Fitting an antibody to a helical site on a RelE/ParE family toxin

How can a binder cover exposed nonpolar side chains while satisfying the amides and charges among them? That is the problem posed by a mostly helical site on a bacterial type II toxin-antitoxin system RelE/ParE family toxin, where leucine and aromatic rings sit beside asparagine, glutamine and aspartate. The structures here are computed, and every stated effect on binding comes from a calculated interface score rather than an experiment.

Target sequence: MYKIKILSRAIDSITSIVDYIAKDNLFYANQVQDYIYKSIRLLEEYPFIGPELDKKYRSIVESKYKFKIVYRISGKTVFIVGIYREQKSWK

Starting antibody Fv: VH: DVQLVESGGGLVQPGGSRKLSCAASGFTFSKFSMHWVRQAPEKGLEWVAYIGNYGIQIYYADTVKGRFTISRDNPKNTLFLQMTSLRSEDTAMYYCARFVNDPDKGESAMDVWGAGTTVTVSS VL: DIQLTQSPASLAVSLGQRVTISCRASESVSDGGFSFLQWYQQKPGQPPKLLIYAASNRYSGVPARFSGSGSGTDFSLNIHPVEEDDIAMYFCQQTLKIPLTFGGGTKLEIK

Predicted complex (target, then binder):
Amino acid sequence: MYKIKILSRAIDSITSIVDYIAKDNLFYANQVQDYIYKSIRLLEEYPFIGPELDKKYRSIVESKYKFKIVYRISGKTVFIVGIYREQKSWK
Amino acid sequence: DVQLVESGGGLVQPGGSRKLSCAASGFTFSKFSMHWVRQAPEKGLEWVAYIGNYGIQIYYADTVKGRFTISRDNPKNTLFLQMTSLRSEDTAMYYCARFVNDPDKGESAMDVWGAGTTVTVSS
Amino acid sequence: DIQLTQSPASLAVSLGQRVTISCRASESVSDGGFSFLQWYQQKPGQPPKLLIYAASNRYSGVPARFSGSGSGTDFSLNIHPVEEDDIAMYFCQQTLKIPLTFGGGTKLEIK
């Protein structure tokens, strides 16, 4: 099993996404956060499941809300480097 | 036996500081977001602060923003509320509460509460 | 902020009667097919206990004589038949938006 390390930039991205949603619906903000973390946890077992973006980075897309999770692998550790929205509106 | 136990209350002077603790047992603490809720004597309930299970999302009531700091130590199963610049209107029973966010049941609720700890702000 | 107005503020009923407590929200607390409205019971000297979540779902271990209904801005807690053990304060709560807010409470007494 690989270790997961979420870098501070990725934590800030998750916080920004979740806080934006929480202005309107705390329940859905918590659901989005849970799906992002569940997708990140998959990388403990399947670190190479995400297609390569380049020589260094890979990405996966969270299946329900379509957030892109960008990561790199170094040794037995997966470093989560960024979380991005594919769309700007929630509708 | 799921349990929350608050401590750290007591008498404090206006402008003083107090740190409350909430010890959790009988469940996986790191899987739950947590709240502080207070109740002034013979009054209703007032939500005070929220902290997500990873310690990332943090929200405060306007009445305490800038004066209170919520935090958690997941390895020690402990929730904290650091209170500063205390005022007489902060006198209350302070409860910690476990928050459930279950999409299958539509549950979004404070399902387990501690017995509370009293903070009295008086000269 | 979503304000919750409970009515009545207090009531006294005979054992076995039906009690209905109202909670009105200043704006909808329903979204995405769920109502983010809870009911709590608080007995003297005790912390609140969860009774109802999502407007109408009984929490585990709560007797069937407690039921909740409503959507949008108007919600009710029904207690039937009222038992002596039901002497308490009752609070509604919304968890849709920060800040989380509670109703002012309803005191139930037995005549």

Antibody residues are marked HC (heavy chain) or LC (light chain) and numbered sequentially along each chain; unmarked residues belong to the target. Each candidate is made from the running best, initially the starting design, and its mutations are carried forward only where stated.

1. HC Asn101 in CDR-H3 rests against the target's Phe27 and Asn30, and LC Ile98 in CDR-L3 against Leu26. What does HC Asn101Thr/LC Ile98Tyr do? Predicted binding is greatly reduced. No reliable bound structure emerges, so the cause is uncertain. Branched threonine may fit poorly beside Phe27, or tyrosine may be too bulky for the space next to Leu26.

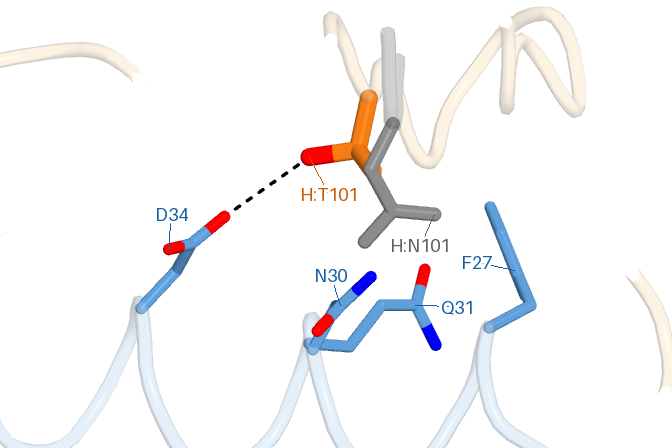
HC Asn101Thr (old side chain gray, new orange) with target Phe27, Asn30, Gln31 and Asp34 (blue). Each close-up shows one of several predicted models, with close polar atoms joined by dashes; the discussion ignores those that don't recur across predictions.

2. How does HC Ser108Leu/LC Tyr59Asp fare, when the CDR-H3 serine only grazes Phe27 and the CDR-L2 tyrosine makes no consistent target contact? It scores below the running best. The complex cannot be placed confidently, and the old contacts do not explain the loss. Leucine's shape or the added charge could be responsible.

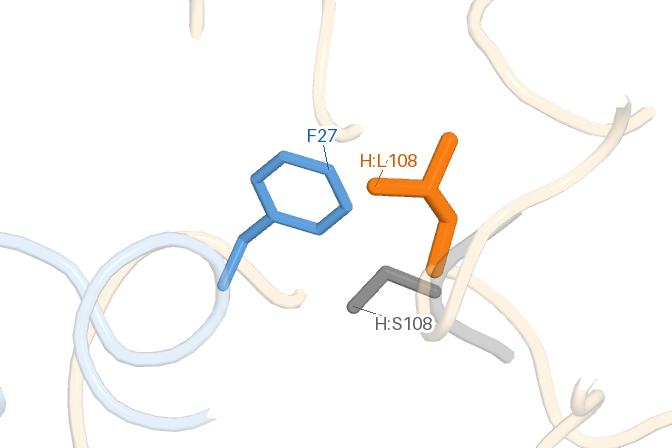
HC Ser108Leu with target Phe27.

3. In CDR-H2, HC Ile56 lies against Ile11 and Tyr37, while HC Tyr59 both rests on Asp19 and hydrogen-bonds to it. What follows from HC Ile56Met/Tyr59Leu? The modelled interface deteriorates sharply, leaving no dependable arrangement to inspect. Leucine has no hydroxyl to offer the carboxylate, a plausible cost, although the more flexible methionine may contribute.

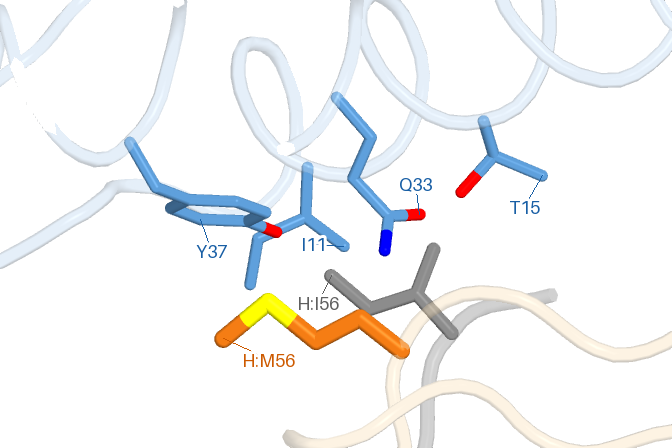
HC Ile56Met with target Ile11, Thr15, Gln33 and Tyr37.

4. LC Asp31 in CDR-L1 hydrogen-bonds to Asn25, and neighboring LC Gly32 brushes Tyr28. Is LC Asp31Ile/Gly32Phe expected to help or hurt? It is expected to hurt badly. The new contacts are unresolved, but isoleucine cannot make the side-chain hydrogen bond, and replacing glycine with a large aromatic residue may strain the loop.

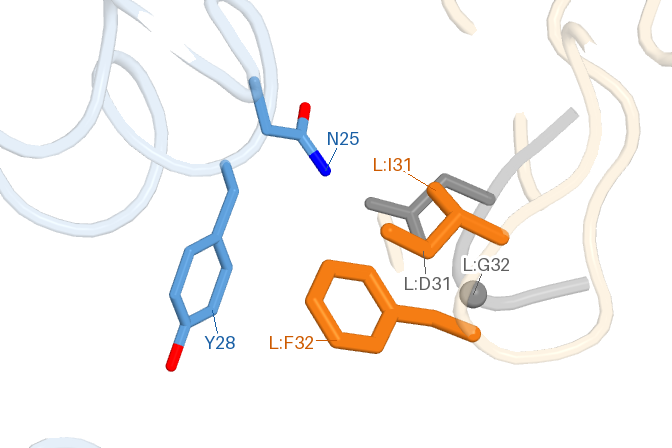
LC Asp31Ile/Gly32Phe with target Asn25 and Tyr28.

5. LC Leu96 in CDR-L3 touches Asn25, the partner of LC Asp31, and its backbone hydrogen-bonds to that of Leu26. What about LC Asp31Leu/Leu96Ile? This candidate scores far below the running best and yields no trustworthy complex. Both nonpolar replacements of LC Asp31 accompany large losses, which suggests that Asn25 needs a polar partner, though neither is tested alone.

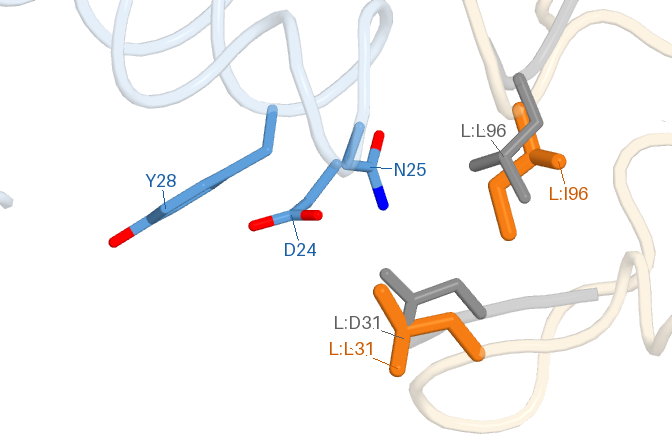
LC Asp31Leu/Leu96Ile with target Asp24, Asn25 and Tyr28.

6. What happens with LC Phe34His/Thr95Val, given that the CDR-L1 phenylalanine has no lasting target contact and the CDR-L3 threonine just reaches Leu26? Predicted binding is essentially unchanged. The new residues are as peripheral as the old, which probably explains the tolerance. Elsewhere, HC Asn101 gains a hydrogen bond to the Phe27 backbone and HC Ser108 settles against that residue, without net benefit.

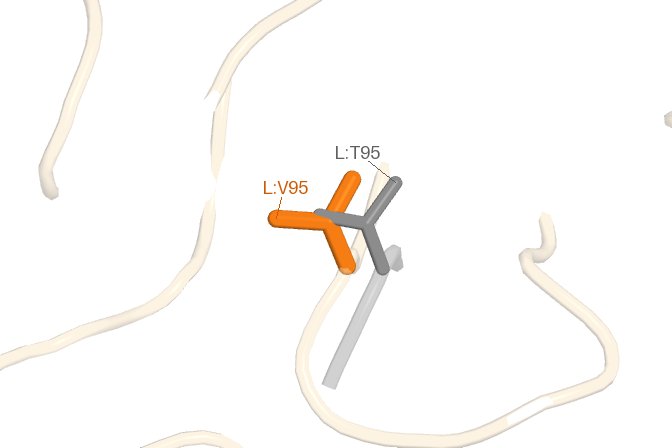
LC Thr95Val, with no target residue near enough to draw.

7. HC Gln57 in CDR-H2 contacts Val18 and Gln33, while HC Asn101 contacts Phe27 and Asn30. Where does HC Gln57Thr/Asn101Arg land? It scores about level with the running best. Threonine hydrogen-bonds to Gln33 but leaves Val18; arginine keeps Asn30 and forms a salt bridge with Asp34 but leaves Phe27. The polar gains may simply offset the lost nonpolar packing.

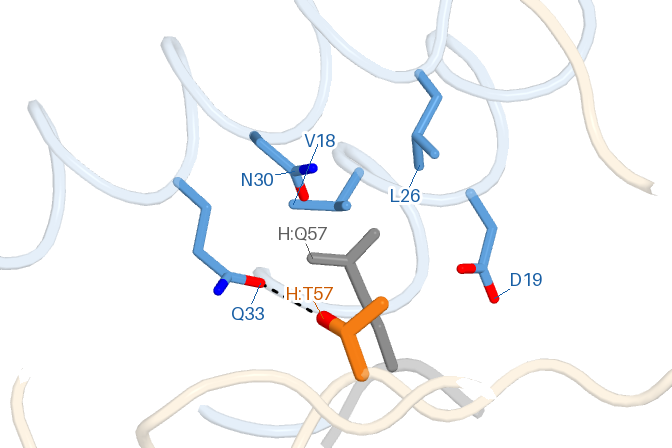
HC Gln57Thr with target Val18, Asp19, Leu26, Asn30 and Gln33.

8. HC Tyr50 in CDR-H2 hydrogen-bonds to Asn30, and HC Pro103 in CDR-H3 sits against Gln31. How does the interface respond to HC Tyr50Arg/Pro103Leu? The modelled interface deteriorates, and its geometry becomes uncertain. Arginine may bring a poorly compensated charge near Asn30, while removing proline may loosen the loop.

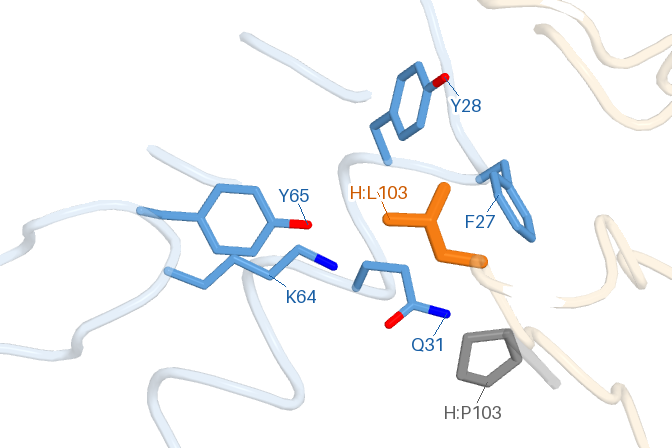
HC Pro103Leu with target Phe27, Tyr28, Gln31, Lys64 and Tyr65.

9. What if HC Gln57Ser/Asn101Ser replaces the glutamine against Val18 and Gln33 and the asparagine against Phe27 and Asn30? Predicted binding is much reduced, with no convincing bound arrangement. Serine remains polar but is shorter than either amide, so lost reach and packing at one or both positions are a reasonable explanation.

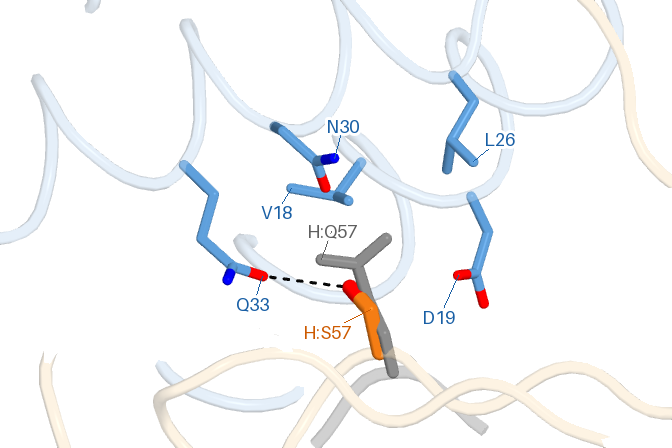
HC Gln57Ser with target Val18, Asp19, Leu26, Asn30 and Gln33.

10. In CDR-H2, HC Asn53 skims Gln33 and HC Tyr54 leans on Tyr37. What is the effect of HC Asn53Asp/Tyr54Asp? The pair is expected to hurt. No firm contacts can be assigned, but a short aspartate probably covers Tyr37 poorly, and adjacent carboxylates can repel each other and are costly to remove from water.

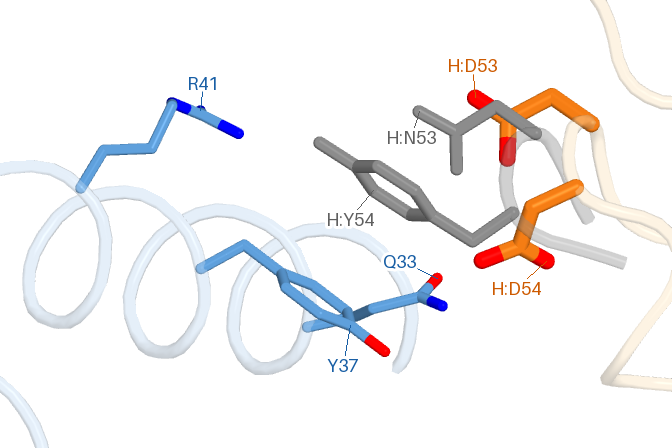
HC Asn53Asp/Tyr54Asp with target Gln33, Tyr37 and Arg41.

11. HC Ser33 in CDR-H1 has no regular target contact, and HC Ser108 only grazes Phe27. How does HC Ser33Asn/Ser108Ile fare? The modelled interface improves, and this becomes the running best. Isoleucine packs against Phe27, while asparagine just reaches Asn30. Covering the ring may help, but leucine at HC 108 accompanied a loss in candidate 2, so side-chain shape or the partner mutations must also matter.

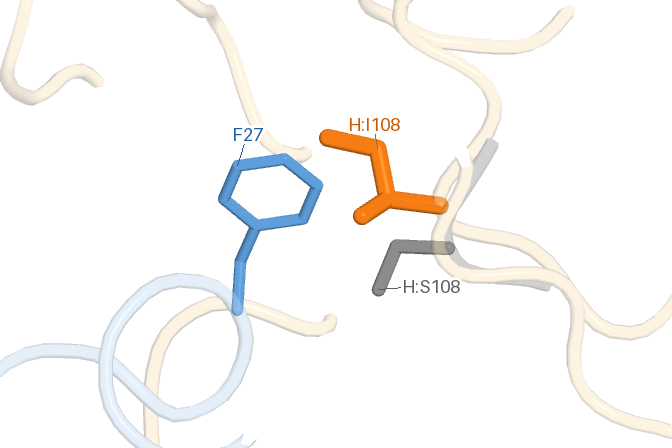
HC Ser108Ile with target Phe27.

12. In CDR-H3, HC Phe99 now lies against Leu26, and HC Asn101 still meets Phe27 and Asn30. What does HC Phe99Glu/Asn101Tyr do? Predicted binding is about the same. Glutamate trades the Leu26 contact for a hydrogen bond to Asn30. Tyrosine keeps the asparagine's packing and hydrogen-bonds to the backbone at Phe27 and Gln31. LC Phe34 also meets Phe27, while HC Tyr54 loses a Gln33 contact. Uncovering Leu26 may cancel the gains.

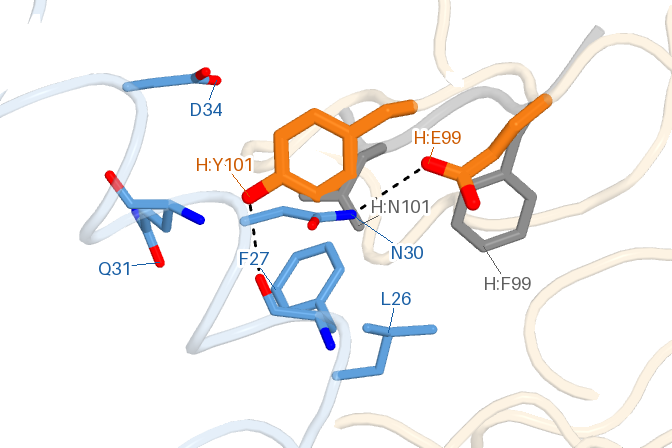
HC Phe99Glu/Asn101Tyr with target Leu26, Phe27, Asn30, Gln31 and Asp34.

13. HC Ile56 now rests on Tyr37, and LC Leu96 engages Asn25 and the Leu26 backbone. What comes of the isomer swaps HC Ile56Leu/LC Leu96Ile? The candidate roughly ties with the running best. HC Leu56 contacts Ile11 instead, and LC Ile96 preserves the existing interactions, as expected for a backbone bond. This tolerance points toward LC Asp31Leu as the likelier problem in candidate 5.

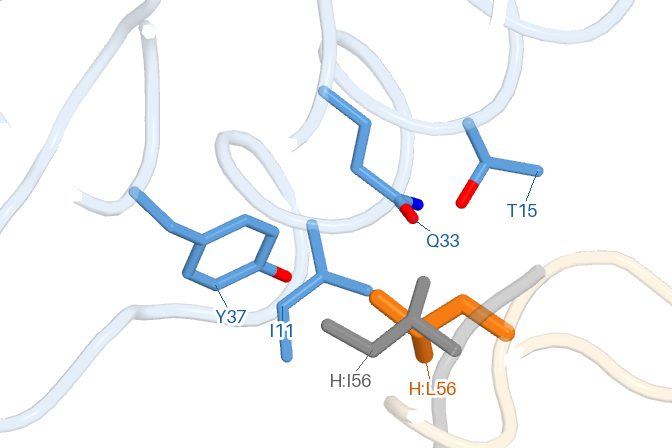
HC Ile56Leu with target Ile11, Thr15, Gln33 and Tyr37.

14. With HC Tyr54 against Gln33 and Tyr37, and HC Asn101 against Phe27 and Asn30, where does HC Tyr54Arg/Asn101Tyr land? It scores above the running best and replaces it. HC Tyr101 spans Phe27, Asn30 and Gln31 and hydrogen-bonds to the Gln31 backbone. HC Arg54 keeps Tyr37 but sits near the like-charged Arg41. HC Asn33 takes over from HC Tyr50 in bonding to Asn30, and LC Phe34 meets Phe27, while HC Ile56 leaves Tyr37 and HC Pro103 leaves Gln31. The tyrosine's broad coverage plausibly drives the gain, though its effect is not isolated.

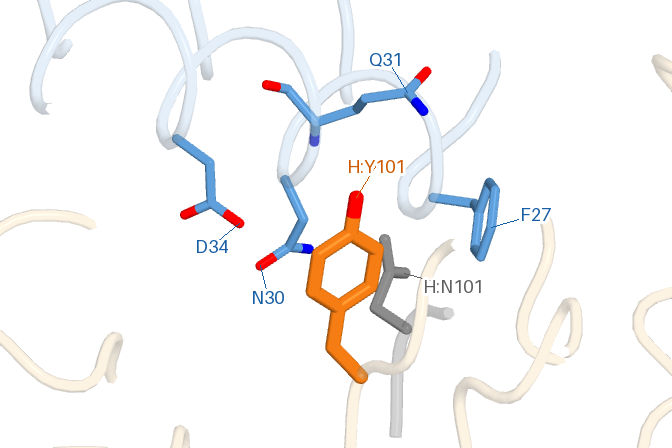
HC Asn101Tyr with target Phe27, Asn30, Gln31 and Asp34.

15. HC Ile56 now contacts Ile11, and HC Glu107 in CDR-H3 brushes Phe27. What follows from HC Ile56Asn/Glu107Tyr? Predicted binding is improved, and both mutations join the running best. Asparagine only skims Ile11, Thr15 and Tyr37, and tyrosine only skims Phe27, so their own contacts explain little. The benefit may be indirect, since HC Tyr50 now packs against Leu26 and HC Tyr101 reaches Asp34.

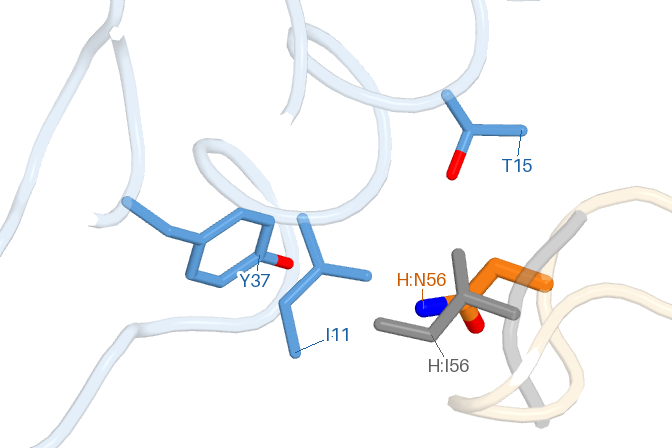
HC Ile56Asn with target Ile11, Thr15 and Tyr37.

16. HC Arg54 lies on Tyr37 near Arg41, and HC Tyr101 covers Phe27, Asn30, Gln31 and Asp34. Is HC Arg54Lys/Tyr101Asn expected to help or hurt? It is expected to hurt. Lysine keeps Tyr37 without the close approach to Arg41, but asparagine covers only Phe27 and Asn30. HC Tyr50 regains its Asn30 bond and HC Pro103 its Gln31 contact, while HC Asn33 and HC Gln57 lose hydrogen bonds to Asn30 and Gln33, respectively. Losing the ring probably outweighs any relief from repulsion.

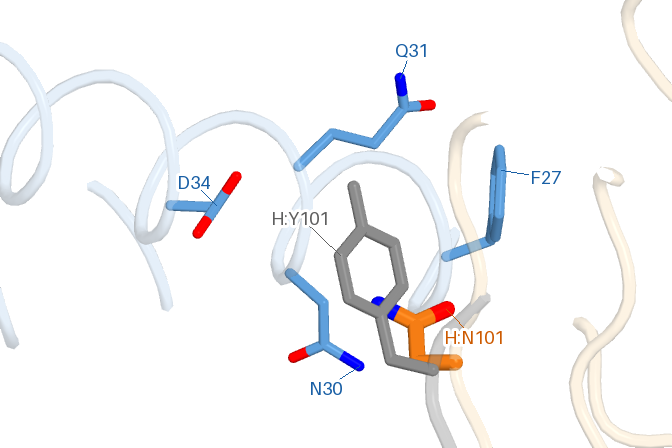
HC Tyr101Asn with target Phe27, Asn30, Gln31 and Asp34.

17. What happens with HC Asn33Tyr/Tyr107Phe, when the asparagine hydrogen-bonds to Asn30 and the existing tyrosine lightly touches Phe27? The modelled interface deteriorates severely. Yet HC Tyr33 hydrogen-bonds to Asn30 and Gln33 and packs against Asn30, while HC Phe107 remains marginal. These contacts do not explain the loss; crowding at HC 33 or the missing hydroxyl at HC 107 are possibilities.

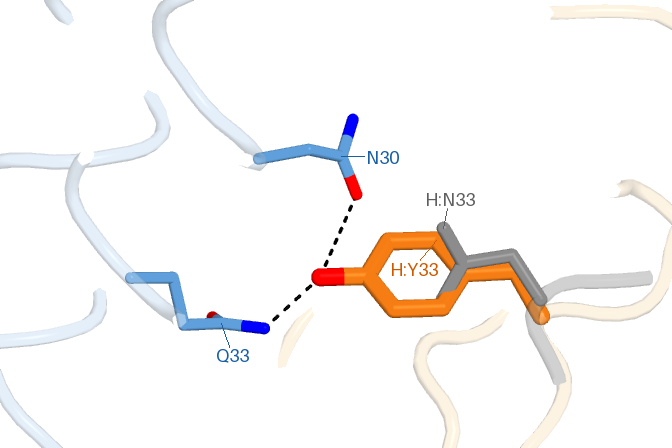
HC Asn33Tyr with target Asn30 and Gln33.

18. HC Gln57 rests on Val18 and hydrogen-bonds to Gln33, while HC Tyr107 grazes Phe27. How does HC Gln57Arg/Tyr107Gln fare? It scores far below the running best. Arginine keeps Val18 but bonds to Asn30 instead, and HC Gln107 still only grazes Phe27. HC Asn56 gains a hydrogen bond to Thr15, but HC Asn33 loses its Asn30 bond, HC Tyr50 leaves Leu26 and HC Tyr101 leaves Asp34. Arginine may compete for Asn30 and disturb the surrounding fit.

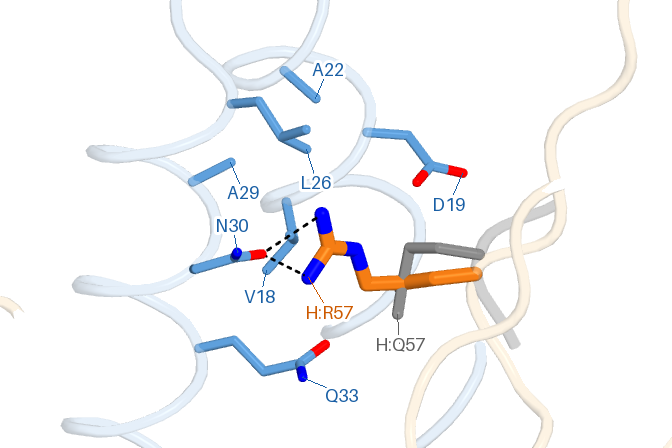
HC Gln57Arg with nearby target residues including Val18, Leu26, Asn30 and Gln33.

The best design overall is candidate 15, which carries HC Ser33Asn/Tyr54Arg/Ile56Asn/Asn101Tyr/Glu107Tyr/Ser108Ile and an unchanged LC. Its predicted binding is greatly improved over the start, and its interface is modelled with confidence.

Final sequence: VH: DVQLVESGGGLVQPGGSRKLSCAASGFTFSKFNMHWVRQAPEKGLEWVAYIGNRGNQIYYADTVKGRFTISRDNPKNTLFLQMTSLRSEDTAMYYCARFVYDPDKGYIAMDVWGAGTTVTVSS VL: DIQLTQSPASLAVSLGQRVTISCRASESVSDGGFSFLQWYQQKPGQPPKLLIYAASNRYSGVPARFSGSGSGTDFSLNIHPVEEDDIAMYFCQQTLKIPLTFGGGTKLEIK

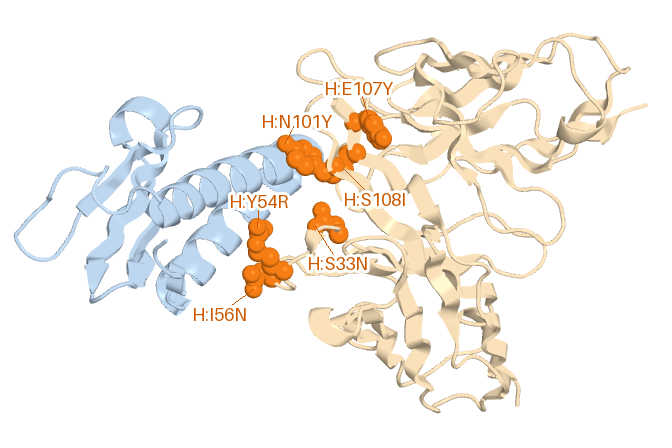
The final complex, with the target pale blue, the binder pale orange and side chains that differ from the start as orange spheres.

What, then, does this target want? The predictions favor a nonpolar enclosure around Leu26 and Phe27. HC Tyr50, HC Phe99 and LC Ile98 cover the leucine; HC Tyr101, LC Phe34 and LC Phe36 cover the phenylalanine; and HC Ile108 touches both. A broad aromatic side chain at HC 101 extends this coverage along the helix to Asp34.

Around that core, they favor well-sized hydrogen-bond partners: HC Asn33 for Asn30, HC Gln57 for Gln33, HC Tyr59 for Asp19 and LC Asp31 for Asn25. Either leucine or isoleucine at LC 96 preserves the backbone bond to Leu26, and HC 54 appears to need enough length to lie against Tyr37.

Because the mutations come in pairs, warnings about single positions remain inferences. With that limit, the predictions favor avoiding nonpolar replacements for LC Asp31 or HC Tyr59, small hydroxyl side chains at HC 101, paired acids at HC 53 and HC 54, and tyrosine at HC 33 or arginine at HC 50 or HC 57, any of which may upset the fit around Asn30.